Mutating a minibinder against an FMN reductase-like protein

The target is an NADPH-dependent FMN reductase-like domain-containing protein.

Target sequence: MNAVRILGLCGSLRRGSYNRRLLDVAARELPESAVFEVFDRLGGIPPYSEDIPAPAAVTALREAIRDADGMLIATPEYNASLPGQLKNALDWASRPFPDNALRDKPVVVVGASTGLFGAVWAQAELRKVLTTIGAQVVDAELPVGQAHGAFTSDGRLGDDRLRSELAGLIDRLACLSDHRVVEQCG

Starting binder sequence: VTEREILQRLLALDQRTVRPFQRLANKHKHSTDPQLKKNVAQFRRTIRREKRDIRNTKRLLAQ

Backbone model:
Amino acid sequence: MNAVRILGLCGSLRRGSYNRRLLDVAARELPESAVFEVFDRLGGIPPYSEDIPAPAAVTALREAIRDADGMLIATPEYNASLPGQLKNALDWASRPFPDNALRDKPVVVVGASTGLFGAVWAQAELRKVLTTIGAQVVDAELPVGQAHGAFTSDGRLGDDRLRSELAGLIDRLACLSDHRVVEQCG
Amino acid sequence: VTEREILQRLLALDQRTVRPFQRLANKHKHSTDPQLKKNVAQFRRTIRREKRDIRNTKRLLAQ
Repeated sequence: MNAVRILGLCGSLRRGSYNRRLLDVAARELPESAVFEVFDRLGGIPPYSEDIPAPAAVTALREAIRDADGMLIATPEYNASLPGQLKNALDWASRPFPDNALRDKPVVVVGASTGLFGAVWAQAELRKVLTTIGAQVVDAELPVGQAHGAFTSDGRLGDDRLRSELAGLIDRLACLSDHRVVEQCG
Repeated sequence: VTEREILQRLLALDQRTVRPFQRLANKHKHSTDPQLKKNVAQFRRTIRREKRDIRNTKRLLAQ
């Protein structure tokens, strides 16, 4: 029996980031039968260039995406946008053209910020980038604002509404990622 | 997925993306807080950009 495999990406490279905590909180909402892994080598990926062969970190990223049934990406917001290094990783992962590992991959985007709006612009831009690449992006966001006070000591979102919305998004991701039942996902 | 299907997905995404920014702009439209006033202006600029993208994508799909 094949477990559903979900790959996590965190757009923040900083230790203890709210977006890494959000990613971990979201993963706890996955069914126990699912496997969750975070790709943690984003910081080692050089700027995209057609003039160089894919470095080992890029090959590893492409393989991790290819092997995953779905993806969960948590993004901070830098200058009303997604982080440059996250975009760079996606530029690499969007190759080879046209058959890249992200094509038709189910993806949920979430985000946290210390401001009021929870990285809403970064999430919107990231969903557009992923859709352009060909991923199957869930058309919802989870904007965790005021992130410095958003998490409980036991590793959950403190707001009941956000917790319920997150659970629903993760249920949708798990459903879309399970190739045995994907046709029944609304 | 085909390139035409990607355009269809982008159109649907952009149409849905306008809605939360409209709600945020409306929610804070009467605020007297200078920072929230700036945020409302930012939401409105985002809405204008998305509506332009929607028009452009519709034009491409009509071909």

All structures and binding effects described here are computed, not measured.

What do p.Glu3Met, p.Leu13Lys, p.Phe43Tyr and p.Glu50Ala do to the starting binder, our first template (the best design so far)? In binder helix 1, Glu3 has no steady contact and Leu13 packs against target Arg127 and Lys128. In helix 2, Phe43 meets target Phe117 and Trp121, and Glu50 forms a salt bridge with target Lys128.

Prediction: The combination is strongly deleterious. The variant has no reliable placement on the target, and no single mutation can be blamed.

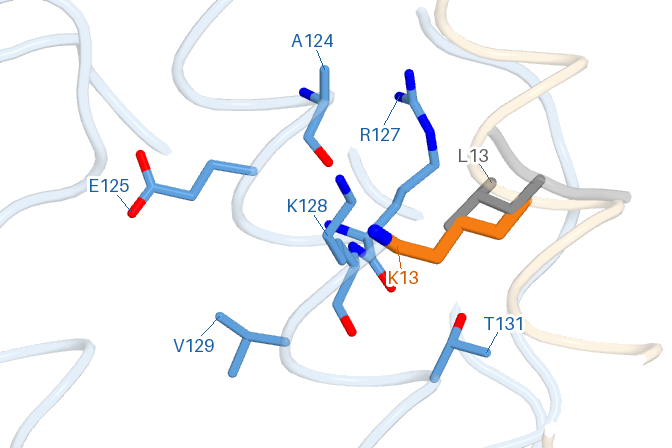
p.Leu13Lys, overlaid on the template's pose near target Arg127 and Lys128, with the old side chain gray, the new one orange and target residues blue. Only one of the repeated predictions is pictured each time, with dashes for its possible hydrogen bonds; the text counts only contacts that most of the models share.

How does the template respond to p.Ile6Ala, p.Phe21Ile, p.Leu24Ile and p.Thr46Val? Ile6 touches target Thr132 and Gly134, Phe21 covers target Val120, Trp121 and Ala124, Leu24 meets target Phe117, and Thr46 hydrogen-bonds to target Trp121.

Prediction: A much weaker binder is expected, with no dependable pose. Smaller or reshaped side chains and a lost hydroxyl may all contribute.

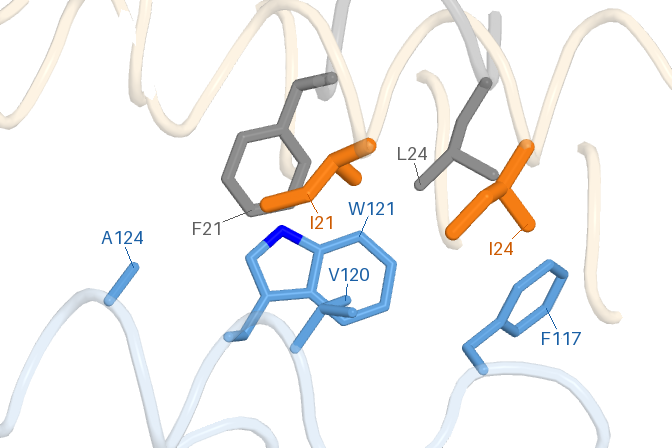
p.Phe21Ile and p.Leu24Ile beside target Phe117, Val120, Trp121 and Ala124.

What follows from p.Ala12Arg? Ala12, in helix 1, makes no lasting target contact.

Prediction: The mutation is neutral, and the template stays. Arg12 also finds no steady partner, which probably explains the tolerance.

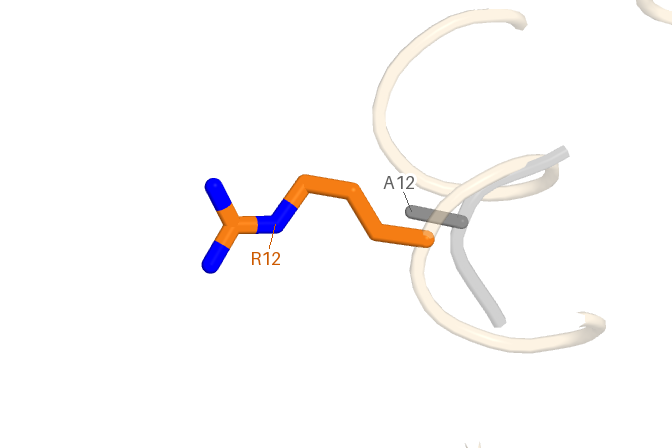
p.Ala12Arg, with no target residue near enough to draw.

What happens with p.Glu3Gln, p.Leu10Ile, p.Leu24Asp and p.Gln42Ala? Glu3 lies outside the interface, while Leu10, Leu24 and Gln42 rest against target Thr131, Phe117 and Trp121, respectively.

Prediction: These mutations greatly weaken binding, leaving the pose uncertain. A carboxylate beside target Phe117 is a plausible liability, though it is not tested alone.

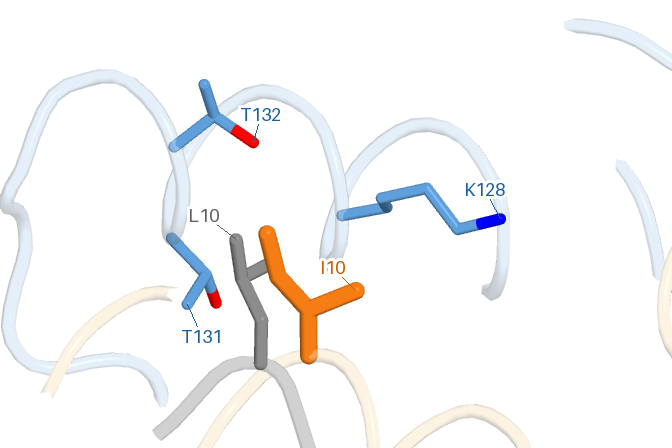
p.Leu10Ile near target Lys128, Thr131 and Thr132.

What is the effect of p.Phe43Met? The binder's Phe43 ring lies against target Phe117 and Trp121.

Prediction: Binding is about unchanged, and the mutation is not kept. Met43 retains both partners, binder His28 and Leu36 gain contact with target Phe117, and binder Val1 reaches target Gly134. A flexible hydrophobic chain apparently substitutes for the ring.

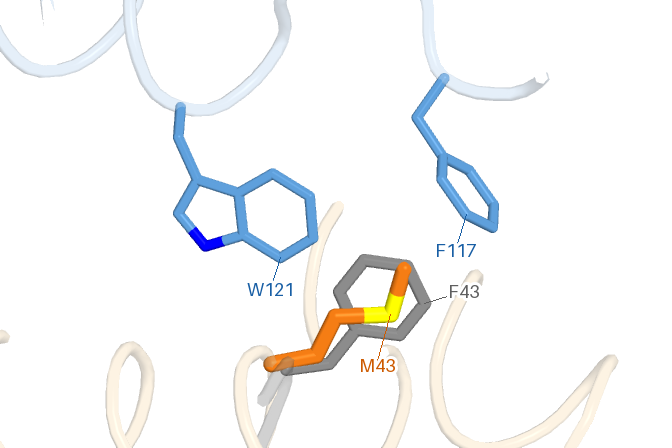
p.Phe43Met beside target Phe117 and Trp121.

What does p.Leu13Lys do alone? Leu13 rests on target Arg127 and Lys128.

Prediction: It is strongly deleterious. Lys13 forms a salt bridge with target Asp139 and a hydrogen bond to the target Val137 backbone, and binder Arg23 pairs with target Glu141. However, Lys13 gives up packing on target Lys128 and brings positive charge close to target Arg127, which may outweigh those gains.

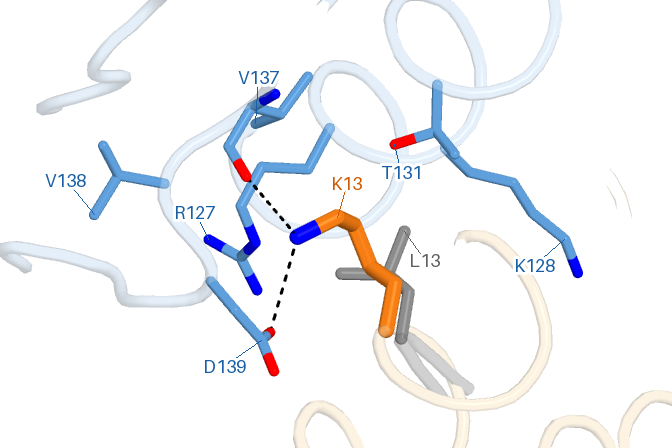
p.Leu13Lys among target Arg127, Lys128, Val137 and Asp139.

How do p.Glu3Arg, p.Asp14Ser, p.Phe43Tyr and p.Glu50Gln act together? Glu3 has no regular partner, Asp14 and Glu50 form salt bridges with target Lys128, and Phe43 touches target Phe117 and Trp121.

Prediction: Expect a far weaker binder without a trustworthy pose. Removing acidic partners of target Lys128 is a possible cause, but the other mutations cannot be excluded.

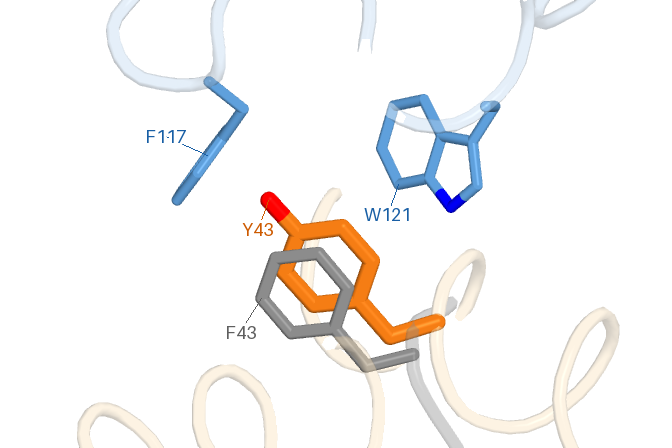
p.Phe43Tyr next to target Phe117 and Trp121.

What about p.Leu13Arg, replacing the leucine that lies against target Arg127 and Lys128?

Prediction: It weakens binding. Arg13 hydrogen-bonds to the target Ala124 backbone but sits against the like charge of target Lys128, and binder Glu50 loses its salt bridge to that lysine. As with Lys13, repulsion is a likely cost.

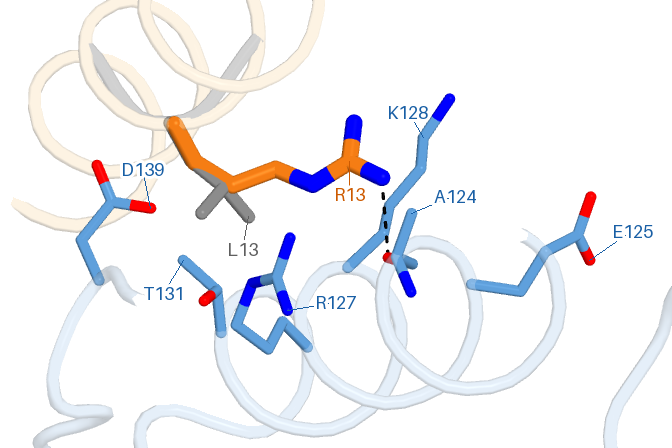
p.Leu13Arg near target Ala124, Arg127 and Lys128.

How does p.Leu13Phe fare? Here an aromatic ring replaces the leucine touching target Arg127 and Lys128.

Prediction: The effect is severely deleterious, and no convincing pose emerges. Hydrophobicity alone seems insufficient, perhaps because the rigid ring fits poorly.

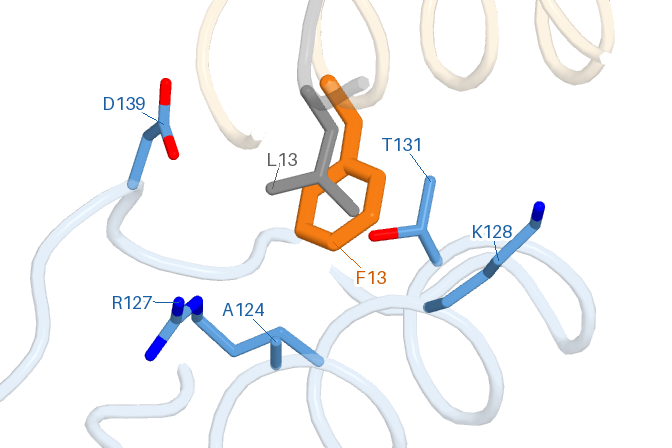
p.Leu13Phe near target Arg127, Lys128 and Thr131.

What comes of p.Ile6Met? Early in helix 1, Ile6 contacts target Thr132 and Gly134.

Prediction: A weaker binder is expected. Met6 keeps only target Thr132, and binder Val1 loses its backbone hydrogen bond to target Arg103 and its packing on Asp104, although binder Arg23 pairs with target Glu141. Branched isoleucine may seat the binder's N-terminus better.

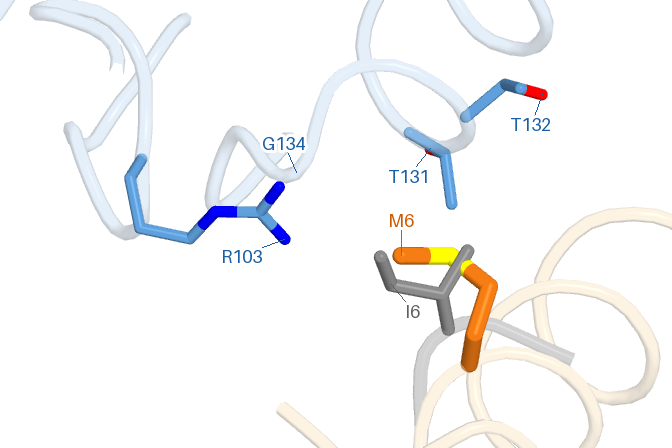
p.Ile6Met near target Arg103, Thr132 and Gly134.

What do p.Glu3Tyr, p.Arg16Tyr, p.Phe21Leu and p.Glu50Trp produce? Glu3 has no steady contact, Arg16 and Glu50 form salt bridges with target Asp139 and Lys128, respectively, and Phe21 covers target Val120, Trp121 and Ala124.

Prediction: Binding weakens sharply, and the complex cannot be placed reliably. Lost charge pairs, added bulk and reduced packing are inseparable explanations here.

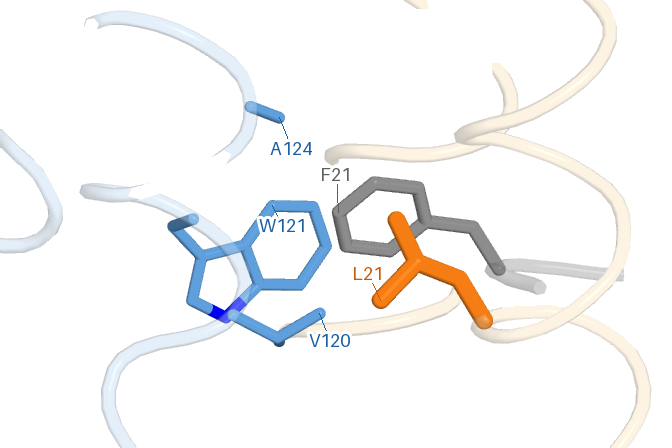
p.Phe21Leu beside target Val120, Trp121 and Ala124.

What results from p.Asp53Gln? Asp53, in helix 2, makes a salt bridge with target Lys128.

Prediction: The mutation is deleterious. Gln53 still hydrogen-bonds to that lysine, and binder Val1 gains contact with target Gly134, but a neutral amide apparently cannot replace the negative charge.

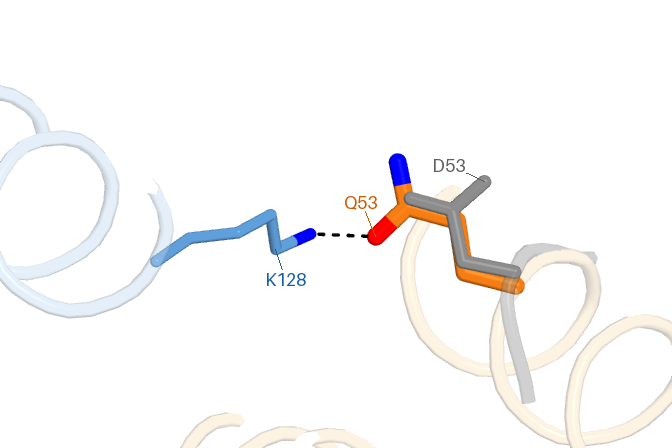
p.Asp53Gln beside target Lys128.

How does p.Leu13Trp change the outcome? It exchanges the leucine on target Arg127 and Lys128 for an indole.

Prediction: This variant is expected to be a much weaker binder, with an unresolved pose. Together with Phe13, it suggests little room for aromatic bulk.

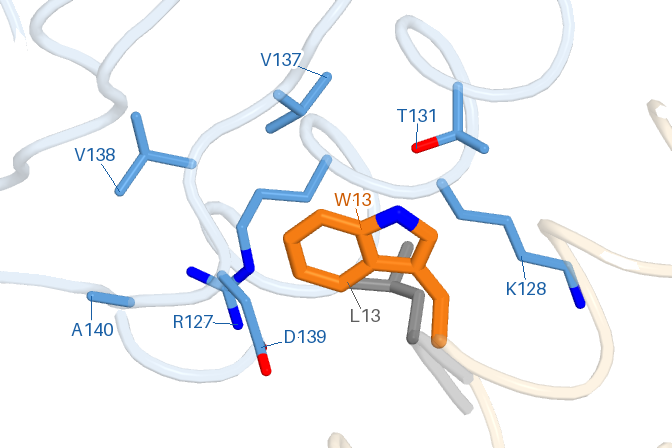
p.Leu13Trp among target Arg127, Lys128, Thr131 and Asp139.

What is the combined effect of p.Arg9Tyr, p.Arg16Glu, p.Leu24Pro and p.Asn39Gln? Arg9 and Arg16 pair with target Asp104 and Asp139, respectively, while Leu24 and Asn39 touch target Phe117.

Prediction: The set is highly deleterious and yields no credible pose. Glu16 could repel target Asp139 and Pro24 could distort helix 1, but neither is isolated.

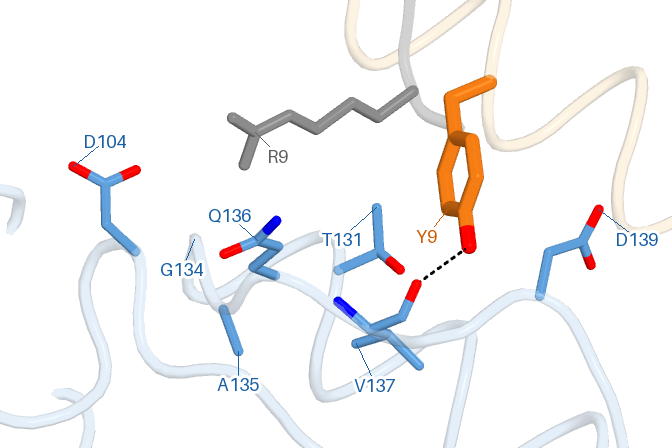
p.Arg9Tyr near target Asp104, Gly134 and Gln136.

What does p.Pro20Arg do? Pro20 sits within helix 1, against target Glu141.

Prediction: It greatly strengthens binding, and this variant becomes the template. Arg20 forms salt bridges with target Asp139 and Glu141, hydrogen-bonds to the Asp139 backbone and packs against Ala140. These acidic partners probably offset the nearby positive charge of target Arg127, and removing proline may also steady the helix. Other contacts shift: binder Leu10 gains target Lys128 and Leu13 gains target Thr131, while binder Arg9 loses its salt bridge to target Asp104.

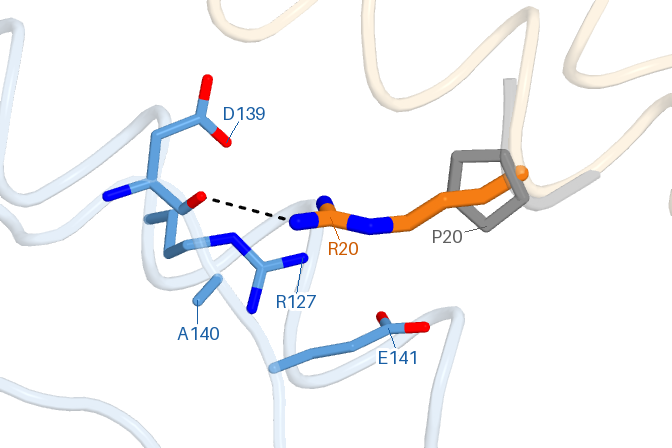
p.Pro20Arg beside target Arg127, Asp139, Ala140 and Glu141.

How does this template respond to p.Leu13Glu, p.Arg20Tyr, p.Asn39Tyr and p.Arg49Asn? Leu13 now touches target Arg127, Lys128, Thr131 and Asp139, and Arg20 pairs with target Asp139 and Glu141. Asn39 meets target Phe117, and Arg49 grazes target Glu125.

Prediction: The variant is a weaker binder. Glu13 pairs with target Arg127 but packs less broadly, Tyr20 rests on target Val120 and Glu141, Tyr39 adds target Trp121, and Asn49 has no steady contact. Losing Arg20's salt bridges and Leu13's packing may outweigh the additions.

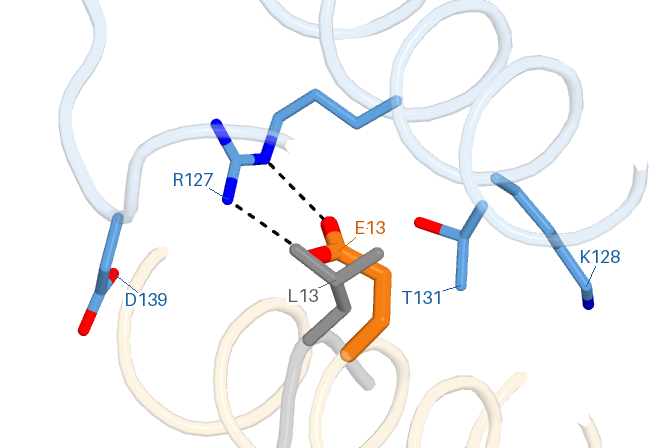
p.Leu13Glu near target Arg127, Lys128, Thr131 and Asp139.

What happens with p.Arg16Ser, p.Leu36Ile, p.Thr46Ser and p.Thr57Leu? Arg16 forms a salt bridge and a backbone hydrogen bond with target Asp139. In helix 2, Leu36 touches target Phe117, Thr46 packs against and hydrogen-bonds to target Trp121, and Thr57 has no steady partner.

Prediction: The combination is beneficial and becomes the template. Ser16 and Ser46 hydrogen-bond to target Asp139 and Trp121, respectively, Ile36 only brushes target Leu116, and Leu57 makes no lasting contact. These contacts do not explain the gain. Ser16 might ease the crowding of positive charge around binder Arg20, but no mutation can take individual credit.

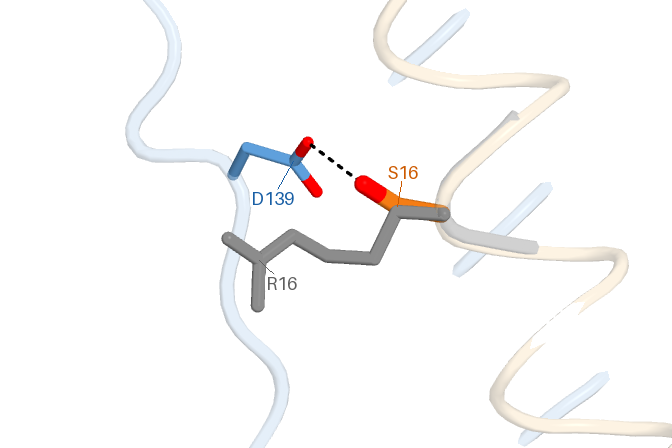
p.Arg16Ser beside target Asp139.

The best design overall carries p.Arg16Ser, p.Pro20Arg, p.Leu36Ile, p.Thr46Ser and p.Thr57Leu. It is predicted to be a much stronger binder than the starting design, with a confidently modelled interface.

Final binder sequence: VTEREILQRLLALDQSTVRRFQRLANKHKHSTDPQIKKNVAQFRRSIRREKRDIRNLKRLLAQ

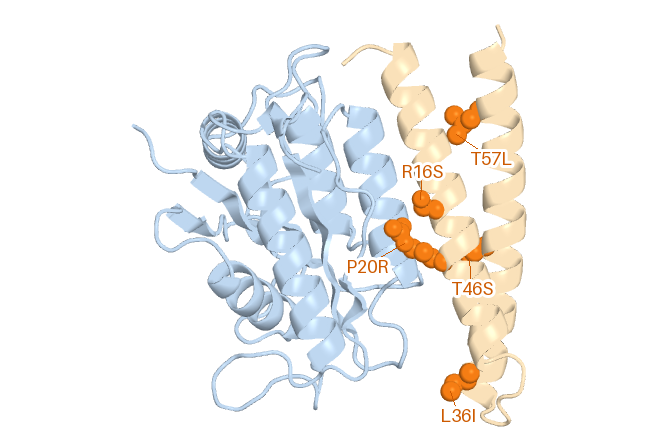
The final complex, with the target pale blue, the binder pale orange and side chains that differ from the start as orange spheres.

What does this target want from a binder? The predictions favor arginine at binder position 20, facing target Asp139 and Glu141, and leucine at 13, against target Arg127, Lys128 and Thr131. They favor acidic partners for target Lys128, supplied by binder Asp14, Glu50 and Asp53, although only Asp53 is tested alone.

Target Phe117, Val120 and Trp121 form a hydrophobic patch, covered mainly by binder Phe21, Leu24 and Phe43, with methionine also tolerated at 43. Small hydroxyl side chains at binder positions 16 and 46 suit target Asp139 and Trp121 in the best model, where binder Val1 holds target Arg103 and Asp104 through backbone hydrogen bonds.

The predictions argue against positive or aromatic side chains at binder position 13 and, as tested in the starting design, against methionine at 6 and a neutral amide at 53.